Interviewer: The target is an IrrE N-terminal-like domain-containing protein from Nocardioidaceae: MIDPWRRLRALPGWELRWHSPQDDPDLGFTLFDEKVVSLRTDLTWEERRCTALHECLHAEWGPTLSGVLEERQELRVRRETARLLLPSIDDVADALAWALSLEEAAAELLVDAGVLRDRLRWLEPAERRHLRRRAGRAA

The starting binder is an antibody Fv: VH: QITLKESGPTLVKPTQTLTLTCTVSGFLRNFDFINWIRQPPGKALEWLGVINSRGRQKYNAAFMSRLTITKDNSKNQVVLTMNNMDPVDTATYYCARGFFVYAPNSFQYWGQGTLVTVSS VL: DIQMTQSPSSLSASVGDRVTITCKASQDIGIDSAWYQQKPGKAPKLLIYDGSHKNTGVPDRFSGSGYGTDFTFTISSLQPEDIATYFCQQYYNGTTTFGQGTKLEIK

Backbone model:
Amino acid sequence: MIDPWRRLRALPGWELRWHSPQDDPDLGFTLFDEKVVSLRTDLTWEERRCTALHECLHAEWGPTLSGVLEERQELRVRRETARLLLPSIDDVADALAWALSLEEAAAELLVDAGVLRDRLRWLEPAERRHLRRRAGRAA
Amino acid sequence: QITLKESGPTLVKPTQTLTLTCTVSGFLRNFDFINWIRQPPGKALEWLGVINSRGRQKYNAAFMSRLTITKDNSKNQVVLTMNNMDPVDTATYYCARGFFVYAPNSFQYWGQGTLVTVSS
Amino acid sequence: DIQMTQSPSSLSASVGDRVTITCKASQDIGIDSAWYQQKPGKAPKLLIYDGSHKNTGVPDRFSGSGYGTDFTFTISSLQPEDIATYFCQQYYNGTTTFGQGTKLEIK
């Protein structure tokens, strides 16, 4: 299982800080000029873990030049974050079969609902076929 | 092809128990859940509850004292039972399907609806 | 219980107009919202889910946005076939509440 905190600590010259939701509503952000990753203070354990990795990937991949490129890179970071945190599609399938909500499944998988939603949004074709096969099995 | 169909239409007298059946075909059982939603004439939709492929349920707190949702796996059916019906329960009742993989917790597939009339 | 307060309750607009409908959730629901179109005598049709994502087959003129408590549904250029009632839904943590609906009419 990936450890976002170890990966963040491995960034040379980067500092972890914390911000209040009143100061900034974003769950996390990356300041490239200052080499700062900041996480919001009121996050759940799962949110904190997921957001830490998300911002760490931004720090690793570097800044972009424009708003359109920023939006595209944000999607790439979200996709990679979800795949790193949820590498086993079978574990995802098991959680989905049991859960009554996306939030319940996400908690079982130790991620926030956003990460699970992203993982399901960007399935590879083989993974999509695999989930369809699992969905057809009798309980 | 996923389809849902509610039984009925149904006429029920006050205090009697309503039983509705949703027949589900062409489905992905393990990741799907079946919801019951109703719409009184001219009013907003009201969610009643959900059952998943494993038989776990959750109900709207306003209805949970008189509402039961069950599965009949042998017939691919989900059954709504609602006790102590009152004329205010007159509505079109829908079964609807959520699907975690594509549209989690939103209702992508709906039955055509069935009218339940509660009157003397 | 999470309330969805939808406004306006009714709306009259001309073909080609931009139409905007809003919903306010009584608490933070993240992006766990959807928008439906319902024509008389028909079951609802899912248009938008997860705040902004378009369901399969939904025309480009329909869009949604929002996060937290404030959600917006937009028709960029109203068409005659868009006459319907539109309503929002929250589905945070496995429960569901619907907005009261907005009846859209053509002038």

Where do they meet?

Designer: The heavy chain covers a largely hydrophobic surface spanning the target's Ala93 to Leu102 and Leu131 to Ala135. The light chain faces charged Glu103, Arg117 and Arg121. Binder residues carry H: or L:, target residues have no prefix, and numbering is sequential along each chain. All structures and binding effects here are computed predictions, not measurements.

Interviewer: H:Phe100 grazes Leu96 and Leu120. Does H:F100L improve affinity?

Designer: No, predicted affinity is steady, so the starting design remains our baseline, the best so far. Leucine packs against Leu96 and Ser101, but H:Pro104 leaves Leu102 and L:Asn93 loses its backbone hydrogen bond to Glu103. Gains and losses may cancel.

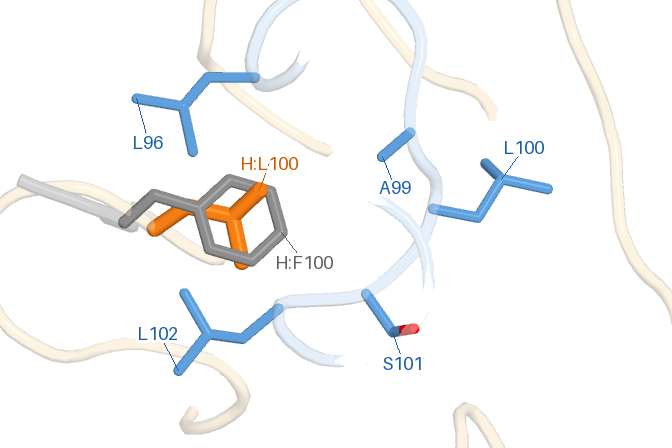
H:F100L near Leu96, Leu100 and Ser101, with the old side chain gray, the new one orange and target residues blue. These views use one predicted model apiece and draw its polar contacts as dashes; the text follows the consensus of the predictions, so the two can differ.

Interviewer: H:Gln57 only brushes Leu100. Does H:Q57K leave the target bound more firmly?

Designer: Yes, more firmly in the model, and this mutant becomes the baseline. Lysine also just brushes Leu100, while packing elsewhere on Leu102 and Glu103 is lost. The contacts don't explain the gain.

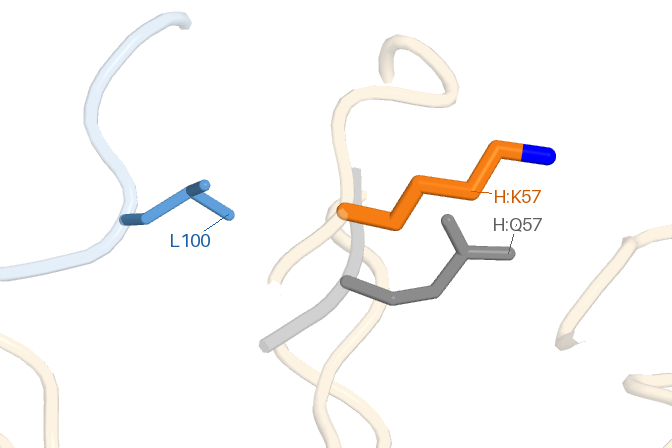
H:Q57K beside the target's Leu100.

Interviewer: L:Tyr92 lightly touches Glu103. Does L:Y92D reduce affinity?

Designer: Yes, predicted affinity seems to decrease, so tyrosine stays. Aspartate puts a negative charge near Glu103, and the repulsion probably outweighs H:Pro104 regaining Leu102.

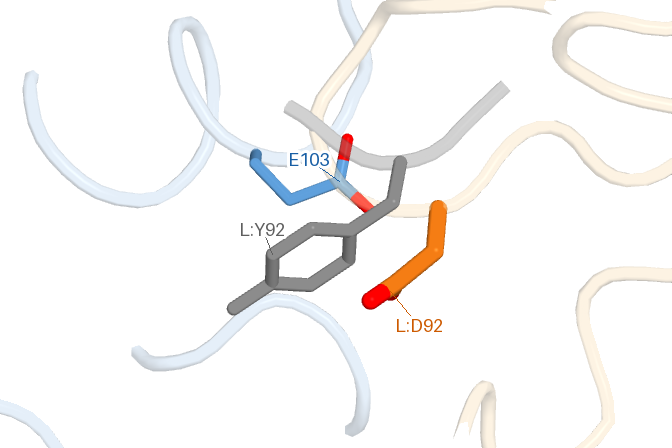
L:Y92D beside the target's Glu103.

Interviewer: H:Asn105, in CDR-H3, rests against Ser101. Can you tell me whether H:N105S improves affinity?

Designer: No, predicted affinity drops sharply, and the baseline stands. The mutant has no reliable pose from which to read contacts. Serine may be too short to engage this target loop as asparagine does.

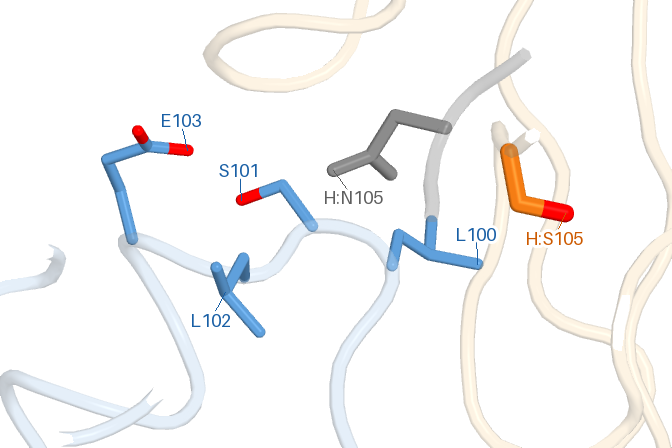
H:N105S by the target's Leu100 through Glu103.

Interviewer: H:Asn30 hydrogen-bonds to the backbones of Arg134 and Ala135 and packs against Ala135. Does H:N30Q hold the target more firmly?

Designer: No, about as firmly by prediction, so it isn't kept. Glutamine retains the Arg134 backbone bond, adds another bond and packing there, and trades the Ala135 backbone bond for one with Arg137. The longer amide appears to offer an equivalent polar arrangement.

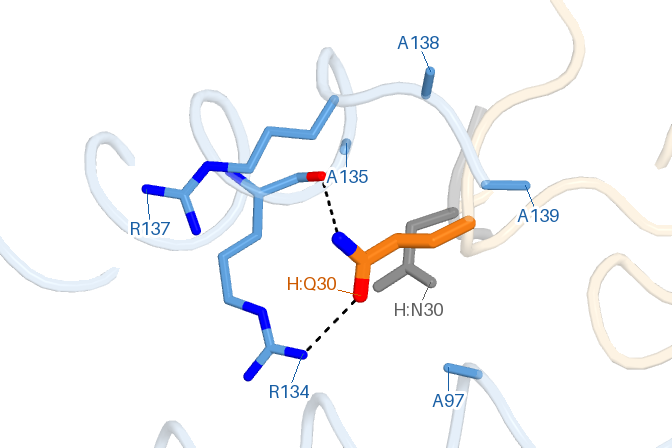
H:N30Q near Arg134, Ala135 and Arg137.

Interviewer: H:Phe33 lies against Ala99 and Leu100. Does H:F33V reduce affinity?

Designer: No, computed affinity seems steady, and the baseline is unchanged. Valine keeps only Leu100. Meanwhile H:Val50 reaches Leu100, H:Phe27 meets Arg137, and H:Leu28 forms a backbone hydrogen bond with Ala138, perhaps compensating for the missing ring.

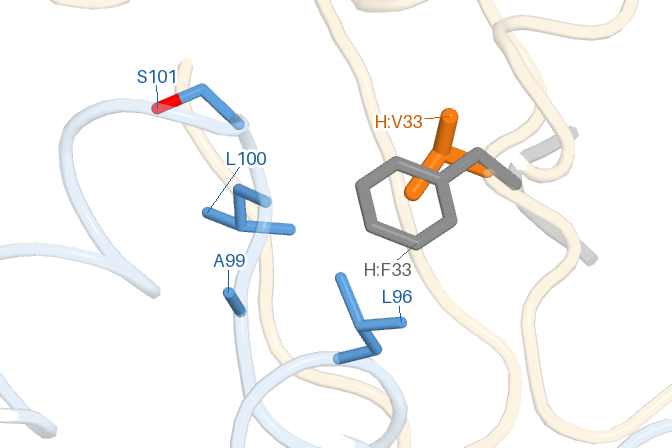
H:F33V near Ala99 and Leu100.

Interviewer: H:Arg56 bonds to Trp98's backbone, packs against Trp98 and Leu100, and forms a salt bridge with Glu104. H:Asn30 holds Arg134 and Ala135. Does H:N30F + H:R56V improve affinity?

Designer: No, predicted affinity falls steeply, and neither replacement is kept. No trustworthy pose emerges. Both new side chains lack hydrogen-bonding groups, and valine cannot form a salt bridge, so either or both could be responsible.

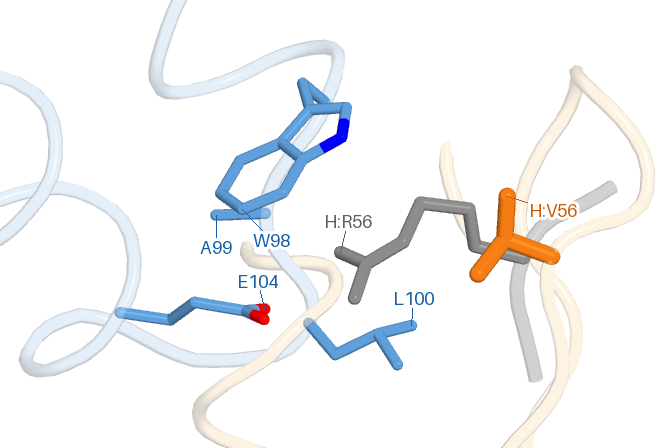
H:R56V laid onto the earlier design's pose, near Trp98, Leu100 and Glu104.

Interviewer: L:Asn93 bonds to Glu103 through its own backbone. I'm curious whether L:N93R binds the target more firmly.

Designer: No, less firmly in the model, so asparagine stays. Arginine keeps that bond and packs against Glu103 without forming a salt bridge. H:Phe100 gains Leu100, but H:Asn30 loses its backbone bond with Ala135. That loss may contribute, with no new charge pair to offset it.

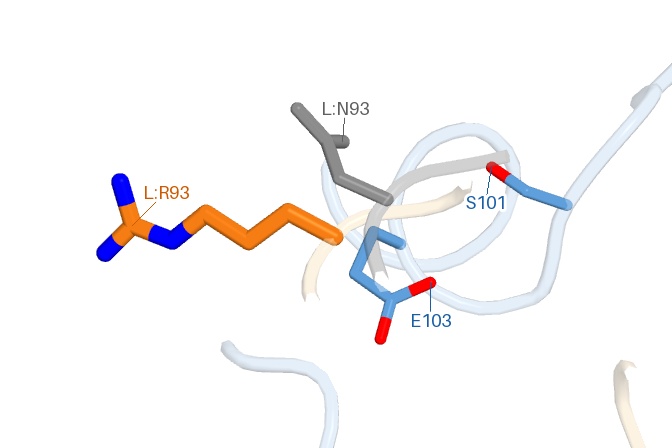
L:N93R near Ser101 and Glu103.

Interviewer: Back to H:Asn30 and its bonds with Arg134 and Ala135. Does H:N30W reduce affinity?

Designer: Yes, predicted affinity seems to decrease greatly, and the mutant is dropped. Its placement is uncertain. Since glutamine is tolerated, this spot probably suits a slim amide that can bond to backbone better than a bulky ring.

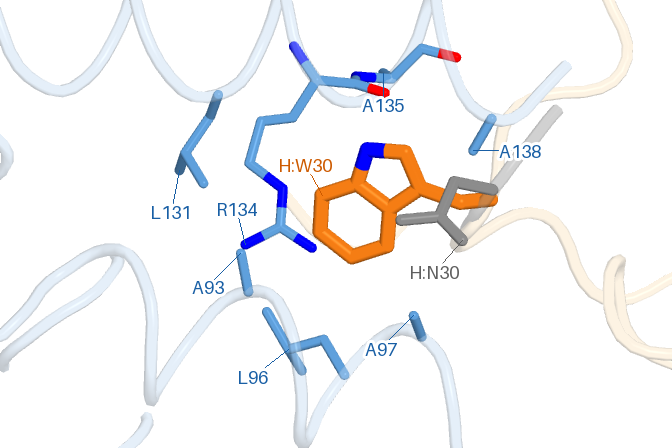
H:N30W near Leu131, Arg134 and Ala135.

Interviewer: H:Phe33 touches Ala99 and Leu100, and H:Asn105 touches Ser101. Does H:F33G + H:N105I improve affinity?

Designer: No, computed affinity drops heavily, so the baseline holds. The model cannot settle on a pose. Glycine removes a packing side chain and isoleucine removes an amide. The serine result makes H:Asn105 a suspect, but this pair doesn't separate the effects.

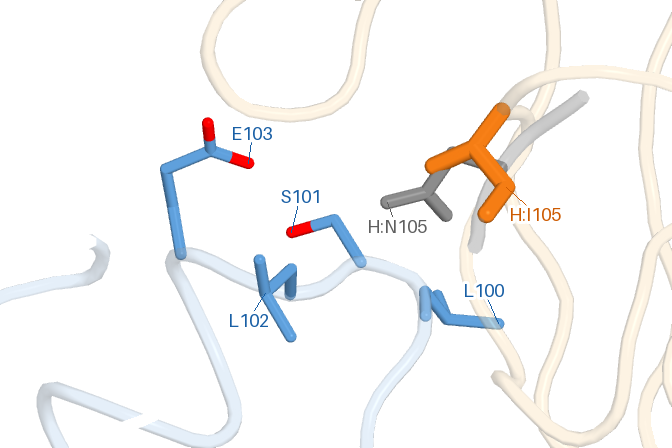
H:N105I laid onto the earlier design's pose, by Leu100 through Glu103.

Interviewer: L:Gly94 skims Leu100, Ser101 and Glu103. Does L:G94Q leave the target more firmly bound?

Designer: No, far less firmly by prediction, and glycine stays. There is no dependable pose. There may be no room for a side chain, or the loop may need a backbone shape that glycine adopts most easily.

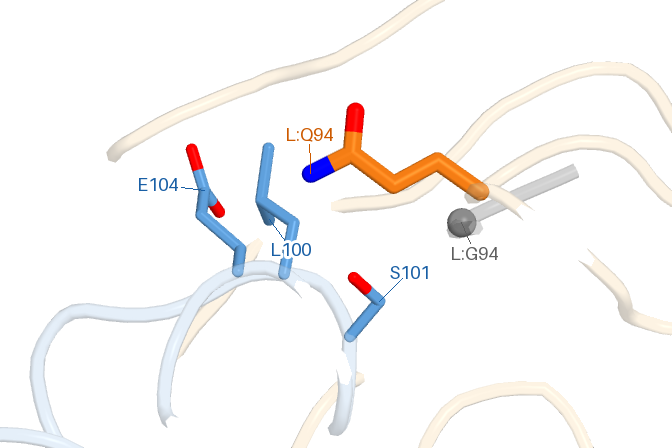
L:G94Q laid onto the earlier design's pose, near Leu100, Ser101 and Glu104.

Interviewer: H:Phe31 nestles among Ala93, Leu96, Ala97 and Ala135, while H:Val101 grazes Leu96 and Leu131. Does H:F31I + H:V101A reduce affinity?

Designer: Yes, modelled affinity seems to decrease sharply, and both are discarded. The new contacts can't be assigned with confidence. Shrinking both side chains plausibly leaves this hydrophobic patch underfilled, though neither can be blamed alone.

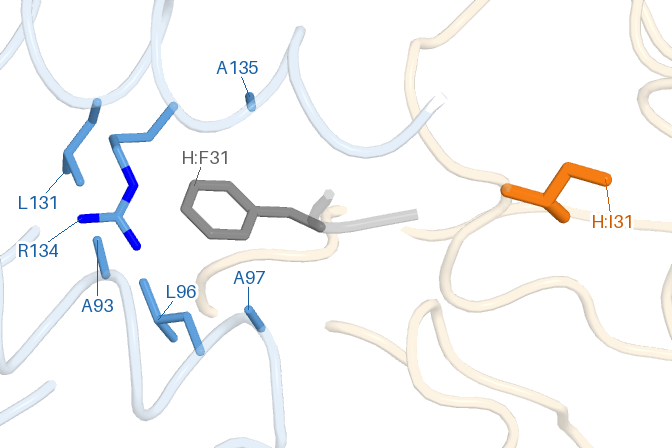
H:F31I laid onto the earlier design's pose, near Ala93, Leu96, Ala97 and Ala135.

Interviewer: L:Ile31 leans on Arg117. Can you tell me whether L:I31V improves affinity?

Designer: Yes, predicted affinity improves, and valine joins H:Q57K in the baseline. It still packs against Arg117, with one carbon fewer. The smaller side chain appears sufficient, but the contacts don't show why it does better.

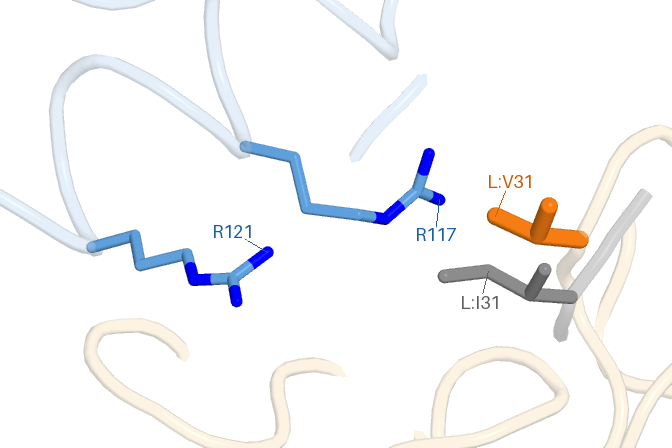
L:I31V near Arg117 and Arg121.

Interviewer: H:Phe33 still covers Ala99 and Leu100, and L:Tyr92 now packs against Glu103. Does H:F33L + L:Y92L hold the target more firmly?

Designer: Yes, more firmly in the prediction, and both enter the baseline. H:Leu33 contacts Leu100, and L:Leu92 contacts Glu103. H:Lys58 gains packing on Leu100 and H:Phe100 on Leu131 and Arg132, although H:Tyr102 loses a hydrogen bond to Arg128. Trading rings for leucines may let neighbouring loops settle closer, but the credit belongs to the pair.

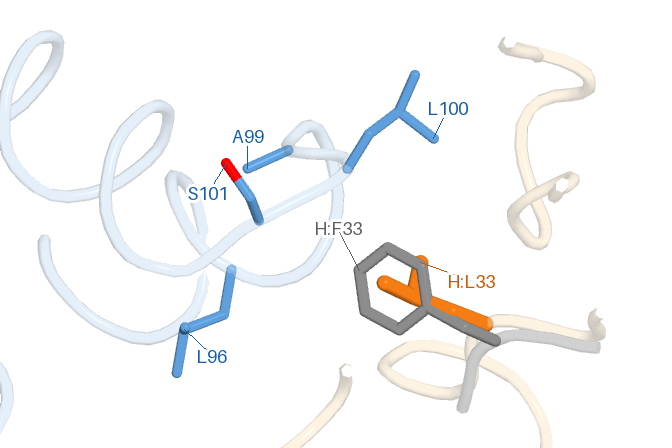
H:F33L near Ala99 and Leu100.

Interviewer: H:Phe31 now contacts Ala93, Leu96, Ala97, Leu131, Arg134 and Ala135, and H:Arg54 lies on Ala97 and Trp98. Does H:F31Y + H:R54K reduce affinity?

Designer: No, predicted affinity seems steady, and the baseline stays. Tyrosine loses only Leu131, and lysine keeps Ala97 but not Trp98. Retaining an aromatic ring and a long basic side chain probably preserves what matters.

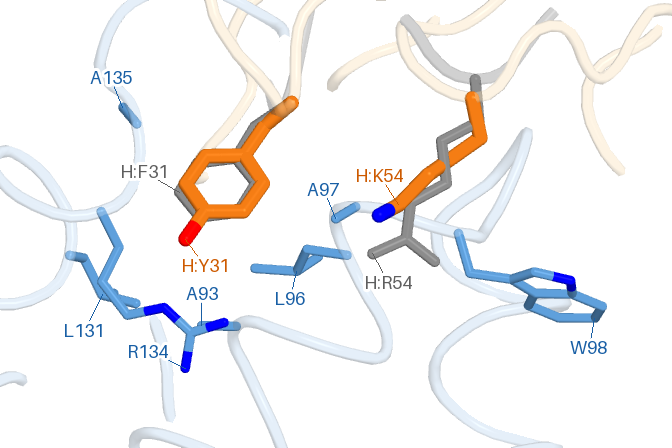
H:F31Y + H:R54K near Ala97, Trp98 and Leu131.

Interviewer: With H:Phe31 in that same patch, does H:F31Y alone improve affinity?

Designer: No, computed affinity is steady, so phenylalanine remains. Tyrosine again keeps every partner except Leu131. Its hydroxyl makes no hydrogen bond to the target, suggesting that the ring does the work.

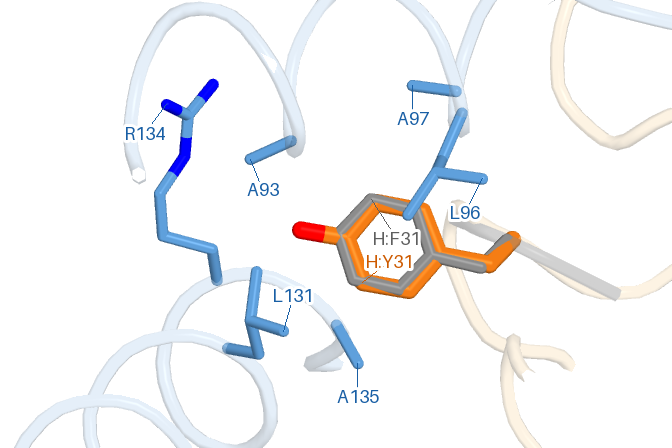
H:F31Y near Leu96, Ala97, Leu131 and Ala135.

Interviewer: Which design is best overall?

Designer: The one carrying H:F33L + H:Q57K + L:I31V + L:Y92L. It is predicted to bind far better than the start, with moderate confidence in the modelled interface. Its sequence is: VH: QITLKESGPTLVKPTQTLTLTCTVSGFLRNFDLINWIRQPPGKALEWLGVINSRGRKKYNAAFMSRLTITKDNSKNQVVLTMNNMDPVDTATYYCARGFFVYAPNSFQYWGQGTLVTVSS VL: DIQMTQSPSSLSASVGDRVTITCKASQDIGVDSAWYQQKPGKAPKLLIYDGSHKNTGVPDRFSGSGYGTDFTFTISSLQPEDIATYFCQQYLNGTTTFGQGTKLEIK

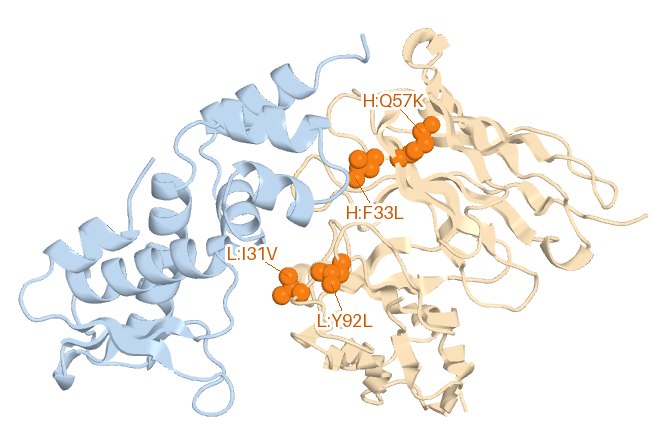
The final complex, with the target pale blue, the binder pale orange and side chains that differ from the start as orange spheres.

Interviewer: What does this target want from a binder?

Designer: The predictions favor a hydrophobic centre bordered by hydrogen bonds to the target's backbone. H:Phe31 covers the patch around Leu96 and Ala135, where tyrosine also serves. H:Asn30 bonds to Arg134 and tolerates another amide. H:Asn52, H:Arg56 and H:Asn105 bond to the backbone from Trp98 to Leu100. Salt bridges join H:Arg56 to Glu104, L:Asp32 to Arg117, and L:Asp50 to Arg117 and Arg121, though no mutant isolates their worth.

Around that core, they favor moderately sized aliphatic side chains: L:Val31 against Arg117, and H:Leu33 together with L:Leu92 against Leu100 and Glu103. They also favor H:Lys57, for no evident structural reason.

They argue against aspartate in place of L:Tyr92, arginine for L:Asn93, glutamine for L:Gly94, tryptophan for H:Asn30 and serine for H:Asn105. They also disfavor shrinking H:Phe31 and H:Val101 together, or making both H:Asn30 and H:Arg56 hydrophobic.